Scientist: Our target is precorrin-6y methyltransferase from Mycobacterium, an enzyme of the vitamin B12 pathway, and the chain here may be just one of its domains.
Target sequence: MAFERDERRRRNIGFNAAAFGVSVDVRGDAPDAFDDAARPSVIFLGGGVTQPGLLEACLDSLPAGGNLVANAVTVESEAALAHAYSRLGGELRRFQHYLGEPLGGFTGWRPQLPVTQWSVTKR
The binder is a minibinder of 94 residues.
Starting binder: RDIRARIERDGDRLTVTFEDDDGKPVGEVRVRLKKDATPEQREQALLQARIGAEEVARLARENGADPRAVVALFFLDSELAEEVVEIFAEALAQ

Predicted starting complex, target first:
């Protein structure tokens, strides 16, 4: 994961749990505003999936029928998603992309890191 | 109905407010920016955002309701953060 070129700044980016608590369903001002249409229906995680308890907290914050989508580009993150998939089902996909770029007077392909995606619906 | 994103920056923090057609807030994401990503790391983050946004939008449409997407992302600089948010907002607006 390219997320943490500076591991010491992860403590300052402790937004994983607190920012998920802040960024997950930042509700309107009143509970009634959340009861029908204001609740989050989909959460996307672009990183941080190896944080202990993060996937569970995201699932807990979803209503029944809500969806969690998580991406991983490291072996450790992929293992976390694969483990979650084996427990909870859903869909597990892997993407391999190539960007065209100049190669001499021609065009070559530059492979990107594979992206593993786990998608699940909360029961 | 359309979901639009309004982005506000305060130092190294972005607050992204998702709004409906009437300007009513329906979601919020707060992001702390990172400034030292390599070009390759930035490209990878945008690729992940596109892959994620496509699946999020697909699921929102299948649920038959306006999406209230809540996004937690690792952003590598302020311009990249805005691009990722725009990718999600555009996908949700379709």
């Amino acid at each position: 994961m390219a997320f943490e070129r500076d591991e010491r700044r992860r403590r300052n980016i402790g937004f994983n749990a607190a920012a998920f608590g802040v960024s997950v369903d930042v509700r309107g001002d009143a509970p009634d505003a959340f009861d029908d249409a204001a609740r989050p229906s989909v959460i996307f995680l672009g990183g941080g999936v190896t944080q202990p308890g993060l996937l569970e907290a995201c699932l807990d914050s979803l209503p029944a029928g809500g969806n969690l989508v998580a991406n991983a580009v490291t072996v450790e993150s992929e293992a976390a998603l694969a483990h979650a998939y084996s427990r909870l089902g859903g869909e597990l996909r892997r993407f391999q992309h190539y960007l065209g770029e100049p190669l001499g007077g021609f065009t070559g392909w530059r492979p990107q890191l594979p992206v593993t995606q786990w998608s699940v619906t909360k029961r | 109905r359309d979901i639009r994103a309004r982005i506000e920056r305060d130092g190294d923090r972005l607050t992204v407010t998702f709004e409906d057609d009437d300007g009513k807030p329906v979601g919020e994401v707060r992001v702390r920016l990172k400034k030292d990503a390599t070009p390759e790391q930035r490209e990878q983050a945008l690729l992940q955002a596109r892959i994620g946004a496509e699946e999020v939008a697909r699921l929102a449409r299948e649920n038959g309701a306006d999406p209230r997407a809540v996004v937690a992302l690792f952003f590598l600089d302020s311009e990249l953060a805005e691009e990722v948010v725009e990718i999600f907002a555009e996908a949700l607006a379709q």
What does the site look like?

Colleague: It is mostly a sheet, with loops beside it. The target's Val42, Phe44, Val69, Phe95 and Val115 give it a greasy middle. Around them are polar and charged residues: Asn67, Asn71, Arg93 and Arg110 on strands, Asp29 on a helix, and Asp32 on a loop. The binder lays helix 1 across the sheet, and its strand 4 pairs with the target strand holding Phe44.

Scientist: How far can I trust the outcomes?

Colleague: The structures are computed, and every effect is read from a model's score of the predicted interface; no experiment has confirmed any of it. At each step, swaps are made on the template, meaning the best design so far, and are kept only if the result is predicted to be better.

Scientist: First step, then. If it isn't too much trouble, could you let me know whether Q48N, on helix 1, is likely to hurt the interaction with the target?

Colleague: No, it should actually help, so Asn48 joins the template. Gln48 packed against the target's Val73 and Val115, while its backbone hydrogen-bonded to Asn71. Asn48 gives up both valines but keeps that backbone bond, and its side chain adds hydrogen bonds to Asn71 and to the backbone of Gly46. Probably the shorter amide suits this polar spot better.

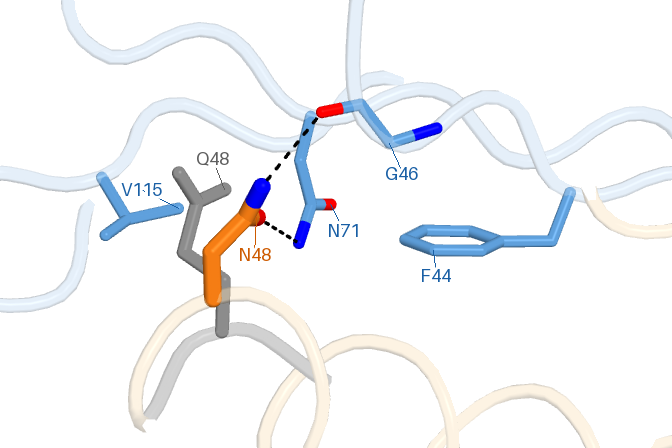
Close-up of Q48N, with the old side chain in gray, the new one in orange and the target's Phe44, Gly46, Asn71 and Val115 in blue. The close-ups each come from a single predicted structure, whose polar contacts are dashed; the text goes by what most predictions agree on, which may be fewer bonds.

Scientist: Is the L59F/F74Y variant worth synthesizing if my goal is a tighter predicted grip? Position 59 is on helix 1 and 74 on strand 4.

Colleague: No, it is predicted to bind less well. Leu59 sat on the target's Val42 and Asn67; Phe59 keeps Asn67 and reaches Val69 and Ser119, but leaves Val42. Phe74 packed on Phe44 and Gly46, and Tyr74 only grazes them. A polar hydroxyl may fit poorly beside Phe44, though the two swaps can't be separated.

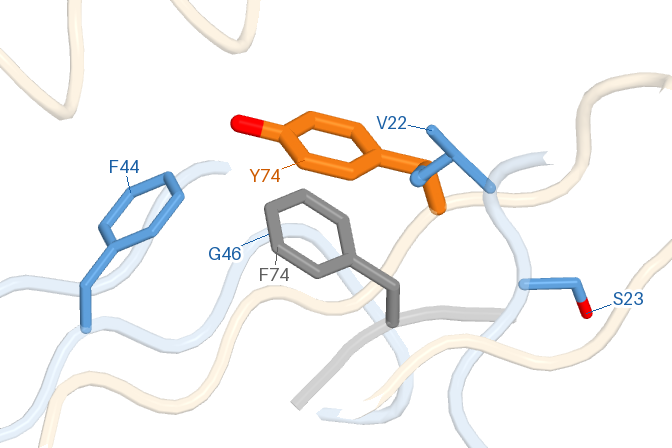
Close-up of F74Y, with the target's Val22, Ser23, Phe44 and Gly46.

Scientist: Does the E28D/F88V variant hold on to the target more tightly? That is strand 3 and helix 2.

Colleague: Seemingly not; its grip is predicted to loosen. Glu28 had no steady contact, and Asp28 merely brushes the target's Asp25 and Val26. Phe88 packed on the target's Phe44, whereas Val88 reaches nothing. The smaller side chain at 88 is a likely part of the loss, but the shares are unknown.

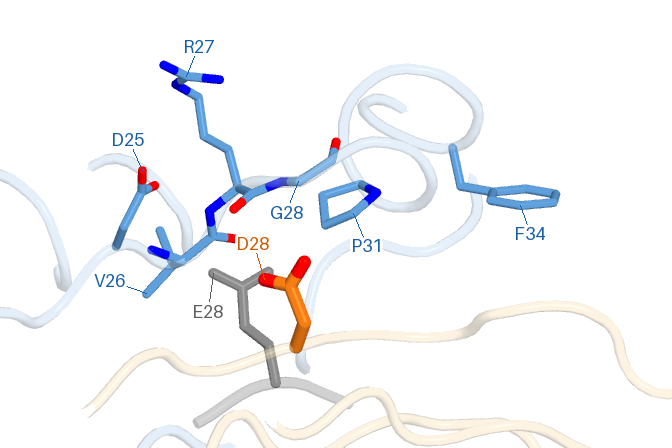
Close-up of E28D, with the target's Asp25, Val26, Arg27, Gly28, Pro31 and Phe34.

Scientist: Could you tell me whether L14M, on strand 2, is likely to hurt the interaction?

Colleague: No, the interaction probably stays about the same, and the template stays as it was. Neither Leu14 nor Met14 makes a steady contact with the target. One greasy side chain replaces another of similar size, which fits a neutral result.

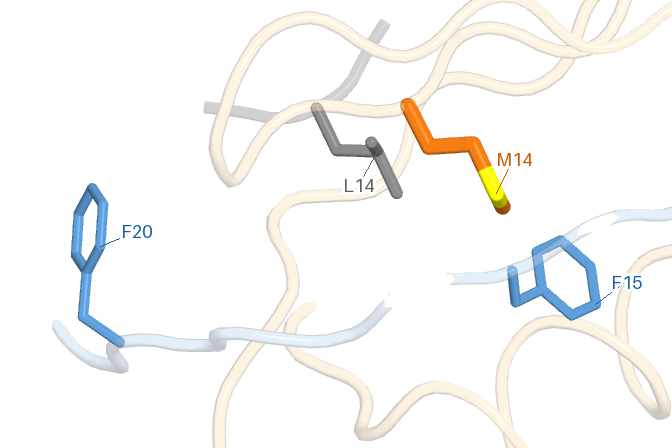
Close-up of L14M, with the target's Phe15 and Phe20.

Scientist: Is R30M/G52L worth synthesizing, if I want a stronger predicted interaction? Position 30 is on strand 3, and 52 is on helix 1.

Colleague: No, it is expected to be a weaker binder. Arg30 lightly touched the target's Asp29, and Met30 touches nothing. Leu52 packs on Phe44, Val69 and Asn71, where Gly52 only grazed the target. Yet the binder's Val56 and Leu59 lose Val42, and its Phe74 loses Phe44. Leucine's bulk may push those neighbors aside, but the lost arginine could matter too.

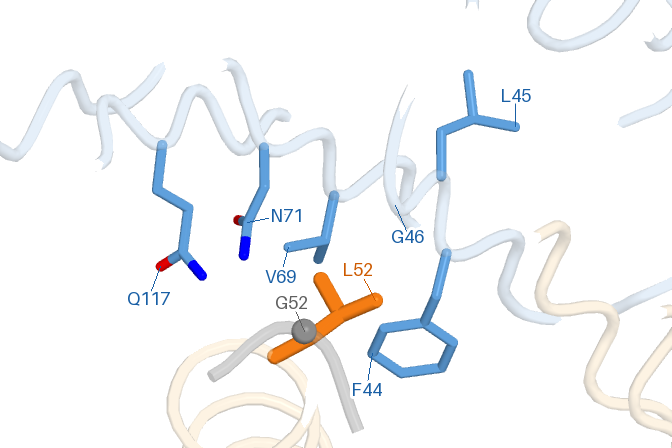
Close-up of G52L, with the target's Phe44, Leu45, Gly46, Val69, Asn71 and Gln117.

Scientist: Does R9K/L59D hold on more tightly? Position 9 is on strand 1, and 59 is back on helix 1.

Colleague: Seemingly not; the predicted grip is weaker. Residue 9 has only glancing contacts either way, with the target's Phe20 and Gly21 as arginine and with Val26 as lysine. Asp59 stays on Asn67 but loses Val42, which Leu59 had covered. A charged side chain is probably a poor partner for that valine, though the swaps came together.

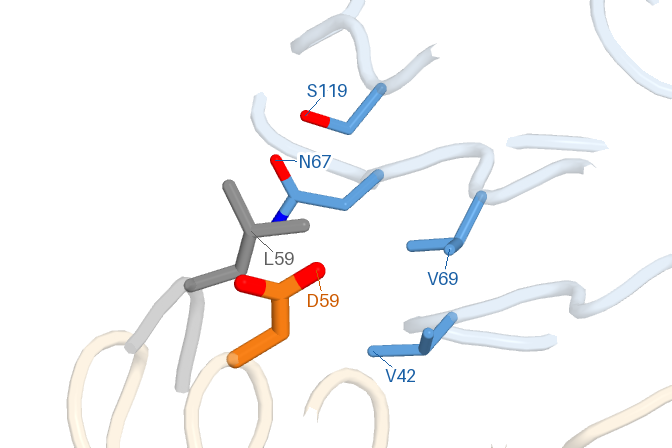
Close-up of L59D, with the target's Val42, Asn67, Val69 and Ser119.

Scientist: Is V56D, also on helix 1, likely to hurt the interaction?

Colleague: Yes, it likely hurts it, and here a single swap is responsible. Asp56 still packs on the target's Val42 and Phe44, just as Val56 did. The binder's Asn63 even gains a hydrogen bond to Asn67, while its Glu55 loses its packing on Gln117. The contact survives but its chemistry doesn't: a charge now presses on two greasy residues, which is the likely problem.

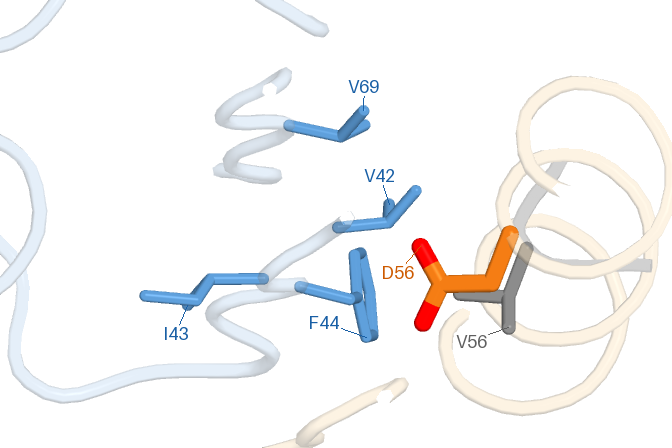
Close-up of V56D, with the target's Val42, Ile43, Phe44 and Val69.

Scientist: Is E28R/V71D worth synthesizing, going by the predicted grip? That pairs strand 3 with strand 4.

Colleague: Yes, likely worth it; it is predicted to be better, and both swaps enter the template. Glu28 had no steady contact. Arg28 forms a salt bridge with the target's Asp32, hydrogen-bonds to that residue's backbone and packs on Phe34. Asp71 packs on Pro40, and its backbone pairs with Val42 as well as Phe44, where Val71 paired with Phe44 alone. The binder's Arg32 also gains a salt bridge to Asp29. Opposite charges meeting at Asp32 is the likeliest reason, but this step doesn't split the credit.

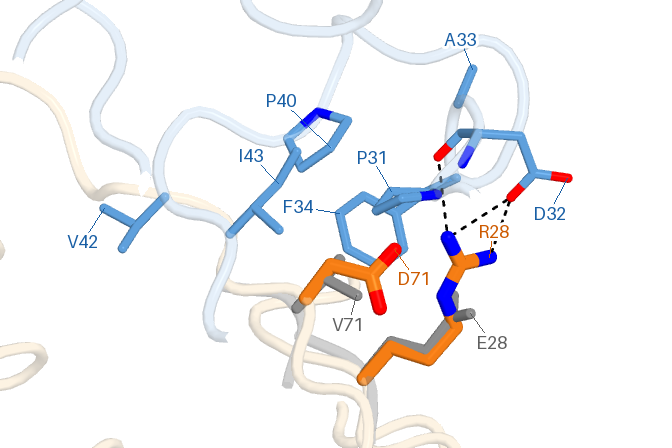
Close-up of V71D and E28R, with the target's Pro31, Asp32, Ala33, Phe34, Pro40, Val42 and Ile43.

Scientist: Then does R28E, which puts glutamate back at 28 and leaves Asp71 in place, hold on more tightly?

Colleague: Seemingly not; its grip is predicted to be far looser. Glu28 loses everything Arg28 had on the target's Asp32 and Phe34. Nearby, Arg32 drops its salt bridge to Asp29, Asn48 its packing on Asn71, and Ala69 its backbone pairing with Ser41. An acid near Asp32 probably can't replace a base. So arginine at 28 matters a great deal, at least alongside Asp71.

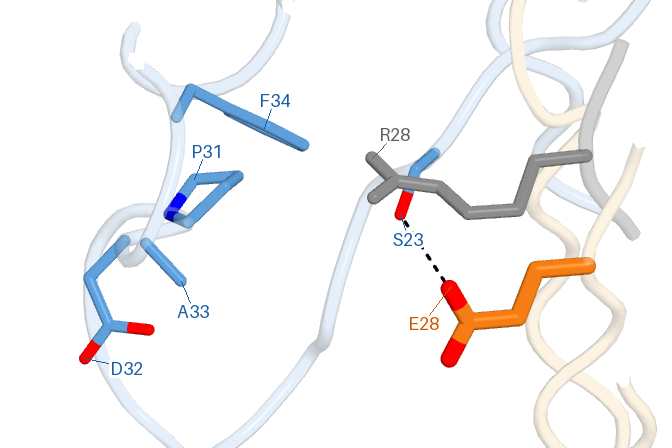
Close-up of R28E, with the target's Ser23, Pro31, Asp32, Ala33 and Phe34.

Scientist: And R28E/A72M, with the second swap on strand 4: is that likely to hurt the interaction?

Colleague: Yes, it likely hurts it badly. Glu28 again has no steady contact, while Met72 packs on the target's Phe44 as Ala72 did. The binder also settles into a different pose. R28E alone was already predicted to be far worse, so the longer side chain at 72 evidently doesn't rescue it; what A72M does by itself stays unknown.

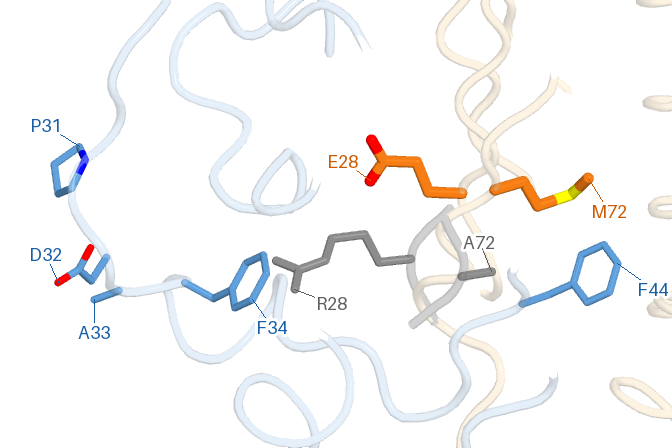
Close-up of R28E and A72M, with the target's Pro31, Asp32, Ala33, Phe34 and Phe44.

Scientist: Is L14H worth synthesizing, if I want the predicted interaction to strengthen?

Colleague: No, it is predicted to be a far weaker binder. The contacts don't show why, since neither Leu14 nor His14 steadily touches the target. Methionine was tolerated here, so the position may need a greasy side chain for the binder's own packing, which polar histidine would upset. That is a guess about the fold, not something seen at the interface.

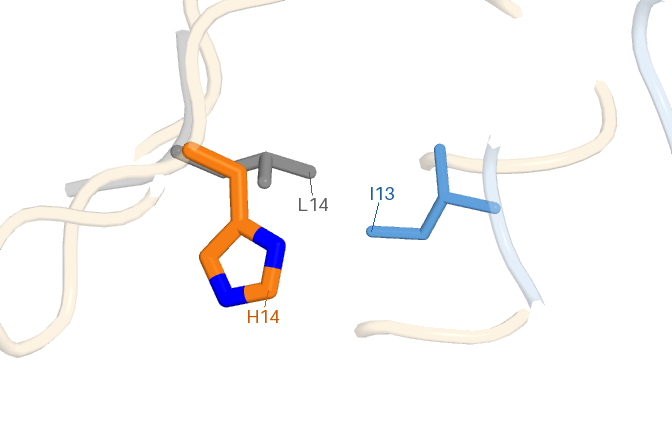
Close-up of L14H, with the target's Ile13.

Scientist: Does E43L/D71W, on helix 1 and strand 4, hold on more tightly?

Colleague: Seemingly not; the grip is expected to loosen, despite more contact. Trp71 spreads over the target's Ala30, Pro31, Phe34, Pro40 and Ile43 and keeps the backbone pairing. Leu43 stays on Leu99 but loses Glu43's salt bridge to Arg110, which the binder's Glu40 picks up instead. Either swap could be to blame: perhaps the tryptophan is simply too bulky, but nothing here isolates it.

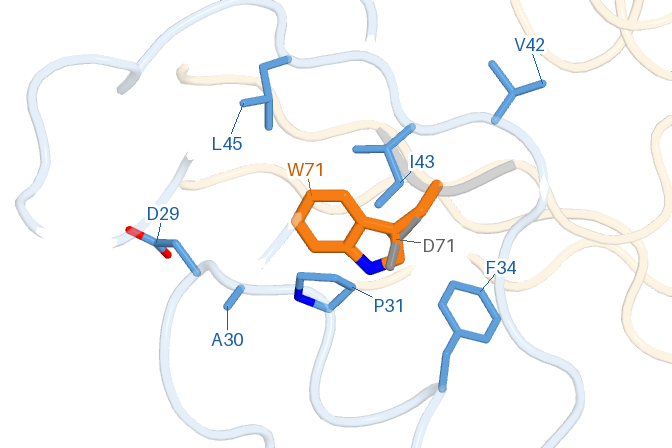
Close-up of D71W, with the target's Asp29, Ala30, Pro31, Phe34, Val42, Ile43 and Leu45.

Scientist: Is G52S/R58L, both on helix 1, likely to hurt the interaction?

Colleague: Yes, and by a wide margin in the prediction. Ser52 packs on the target's Phe44 and hydrogen-bonds to Asn71. Leu58 touches nothing steadily, though it does remove Arg58's like charge from near Arg93. Against that, Asn48 loses its hydrogen bond to the backbone of Gly46 and its own backbone's bond to Asn71, and Leu47 comes off Gln112. The new serine may disturb Asn48's place at Asn71, but the two swaps remain entangled.

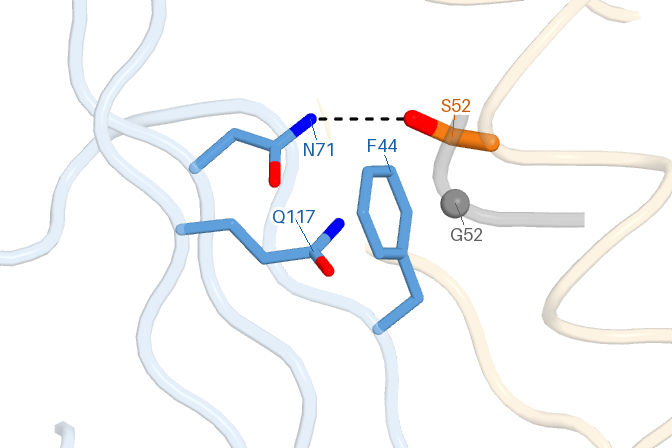
Close-up of G52S, with the target's Phe44, Asn71 and Gln117.

Scientist: Is V29A, on strand 3, worth synthesizing for a better predicted grip?

Colleague: No, it is predicted to weaken the interaction. Neither Val29 nor Ala29 has a steady contact, and the binder's Leu73 even gains packing on the target's Leu54. The interface doesn't account for the loss. A smaller side chain might leave the binder's own interior less well filled.

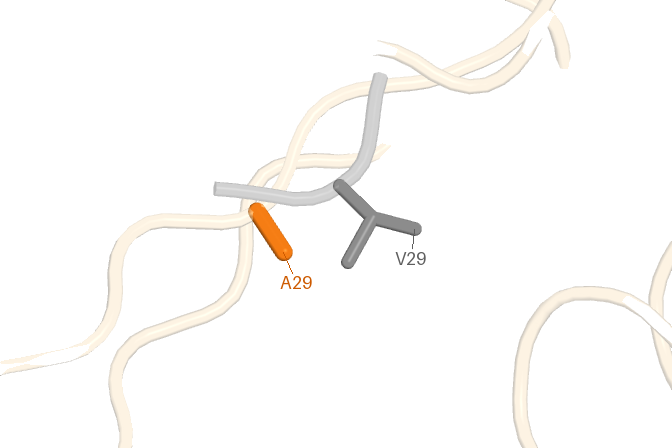
Close-up of V29A, where no target residue is close enough to be drawn.

Scientist: Does R9D/E55L, on strand 1 and helix 1, hold on more tightly?

Colleague: Seemingly not; its grip is predicted to be far weaker, in a different pose. Glu55 had a salt bridge to the target's Arg93 and a hydrogen bond to Ser119, despite sitting near the like-charged Glu91. Leu55 keeps only the packing on Val69 and Gln117. Asp9 loses Arg9's faint touch on Phe15. Leaving Arg93 without its acid is a likely cause, though R9D may contribute.

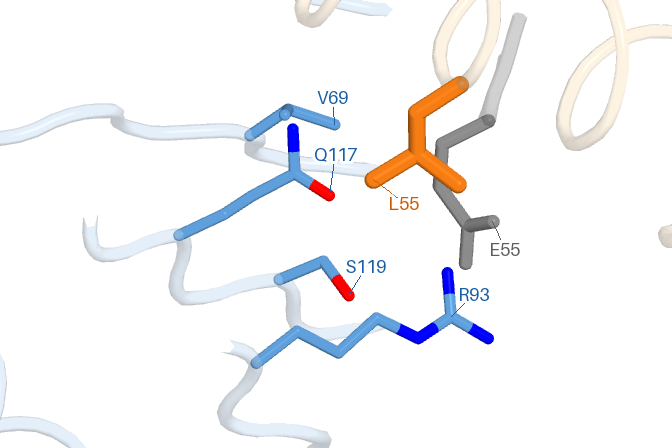
Close-up of E55L, with the target's Val69, Arg93, Gln117 and Ser119.

Scientist: And L33M, on strand 3: is it likely to hurt the interaction?

Colleague: Yes, it likely hurts it. Neither Leu33 nor Met33 steadily touches the target, so the contacts offer no explanation. The same exchange was neutral at position 14, so it can't be assumed harmless elsewhere.

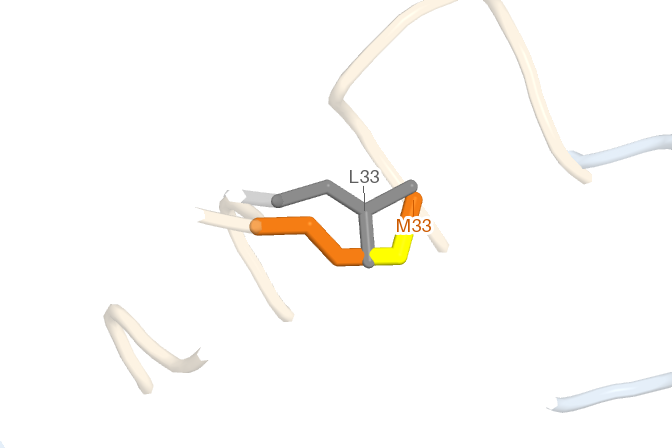
Close-up of L33M, where no target residue is close enough to be drawn.

Scientist: So where does the template end up?

Colleague: The best design carries Q48N, E28R and V71D, and is predicted to be far better than the starting binder.
Final binder: RDIRARIERDGDRLTVTFEDDDGKPVGRVRVRLKKDATPEQREQALLNARIGAEEVARLARENGADPRAVDALFFLDSELAEEVVEIFAEALAQ

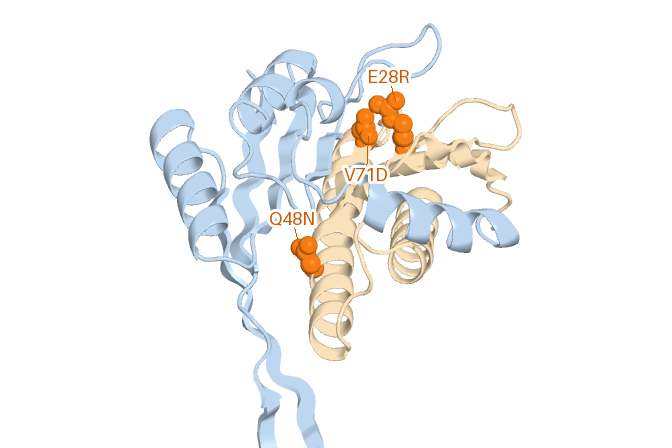
The whole final complex, with the target pale blue, the binder pale orange and the side chains that differ from the start as orange spheres.

Scientist: What does this target want from a binder, then?

Colleague: The predictions favor a base facing the acidic loop. Arginine at 28 meets the target's Asp32, and putting glutamate back is costly. Arg13 and Arg32 both reach Asp29 in the final model, though neither was varied.

On helix 1, position 48 favors a short amide that can hydrogen-bond around Asn71 and Gly46. Position 56 needs a greasy side chain over Val42 and Phe44, not an acid. Leucine looks best at 59, since phenylalanine and aspartate both came with losses, but always beside another swap. With the same caution, keep glutamates at 43 and 55 for Arg110 and Arg93, glycine at 52, and phenylalanines at 74 and 88 near Phe44.

Aspartate at 71 belongs to the best design, but its own share was never isolated, and the tryptophan tried there came with a loss.

Avoid acids near Asp32, charges on the greasy patch, and extra contact for its own sake. Be careful away from the interface too: 14 accepts methionine but not histidine, and the changes tried at 29 and 33 are predicted to weaken the interaction without touching the target.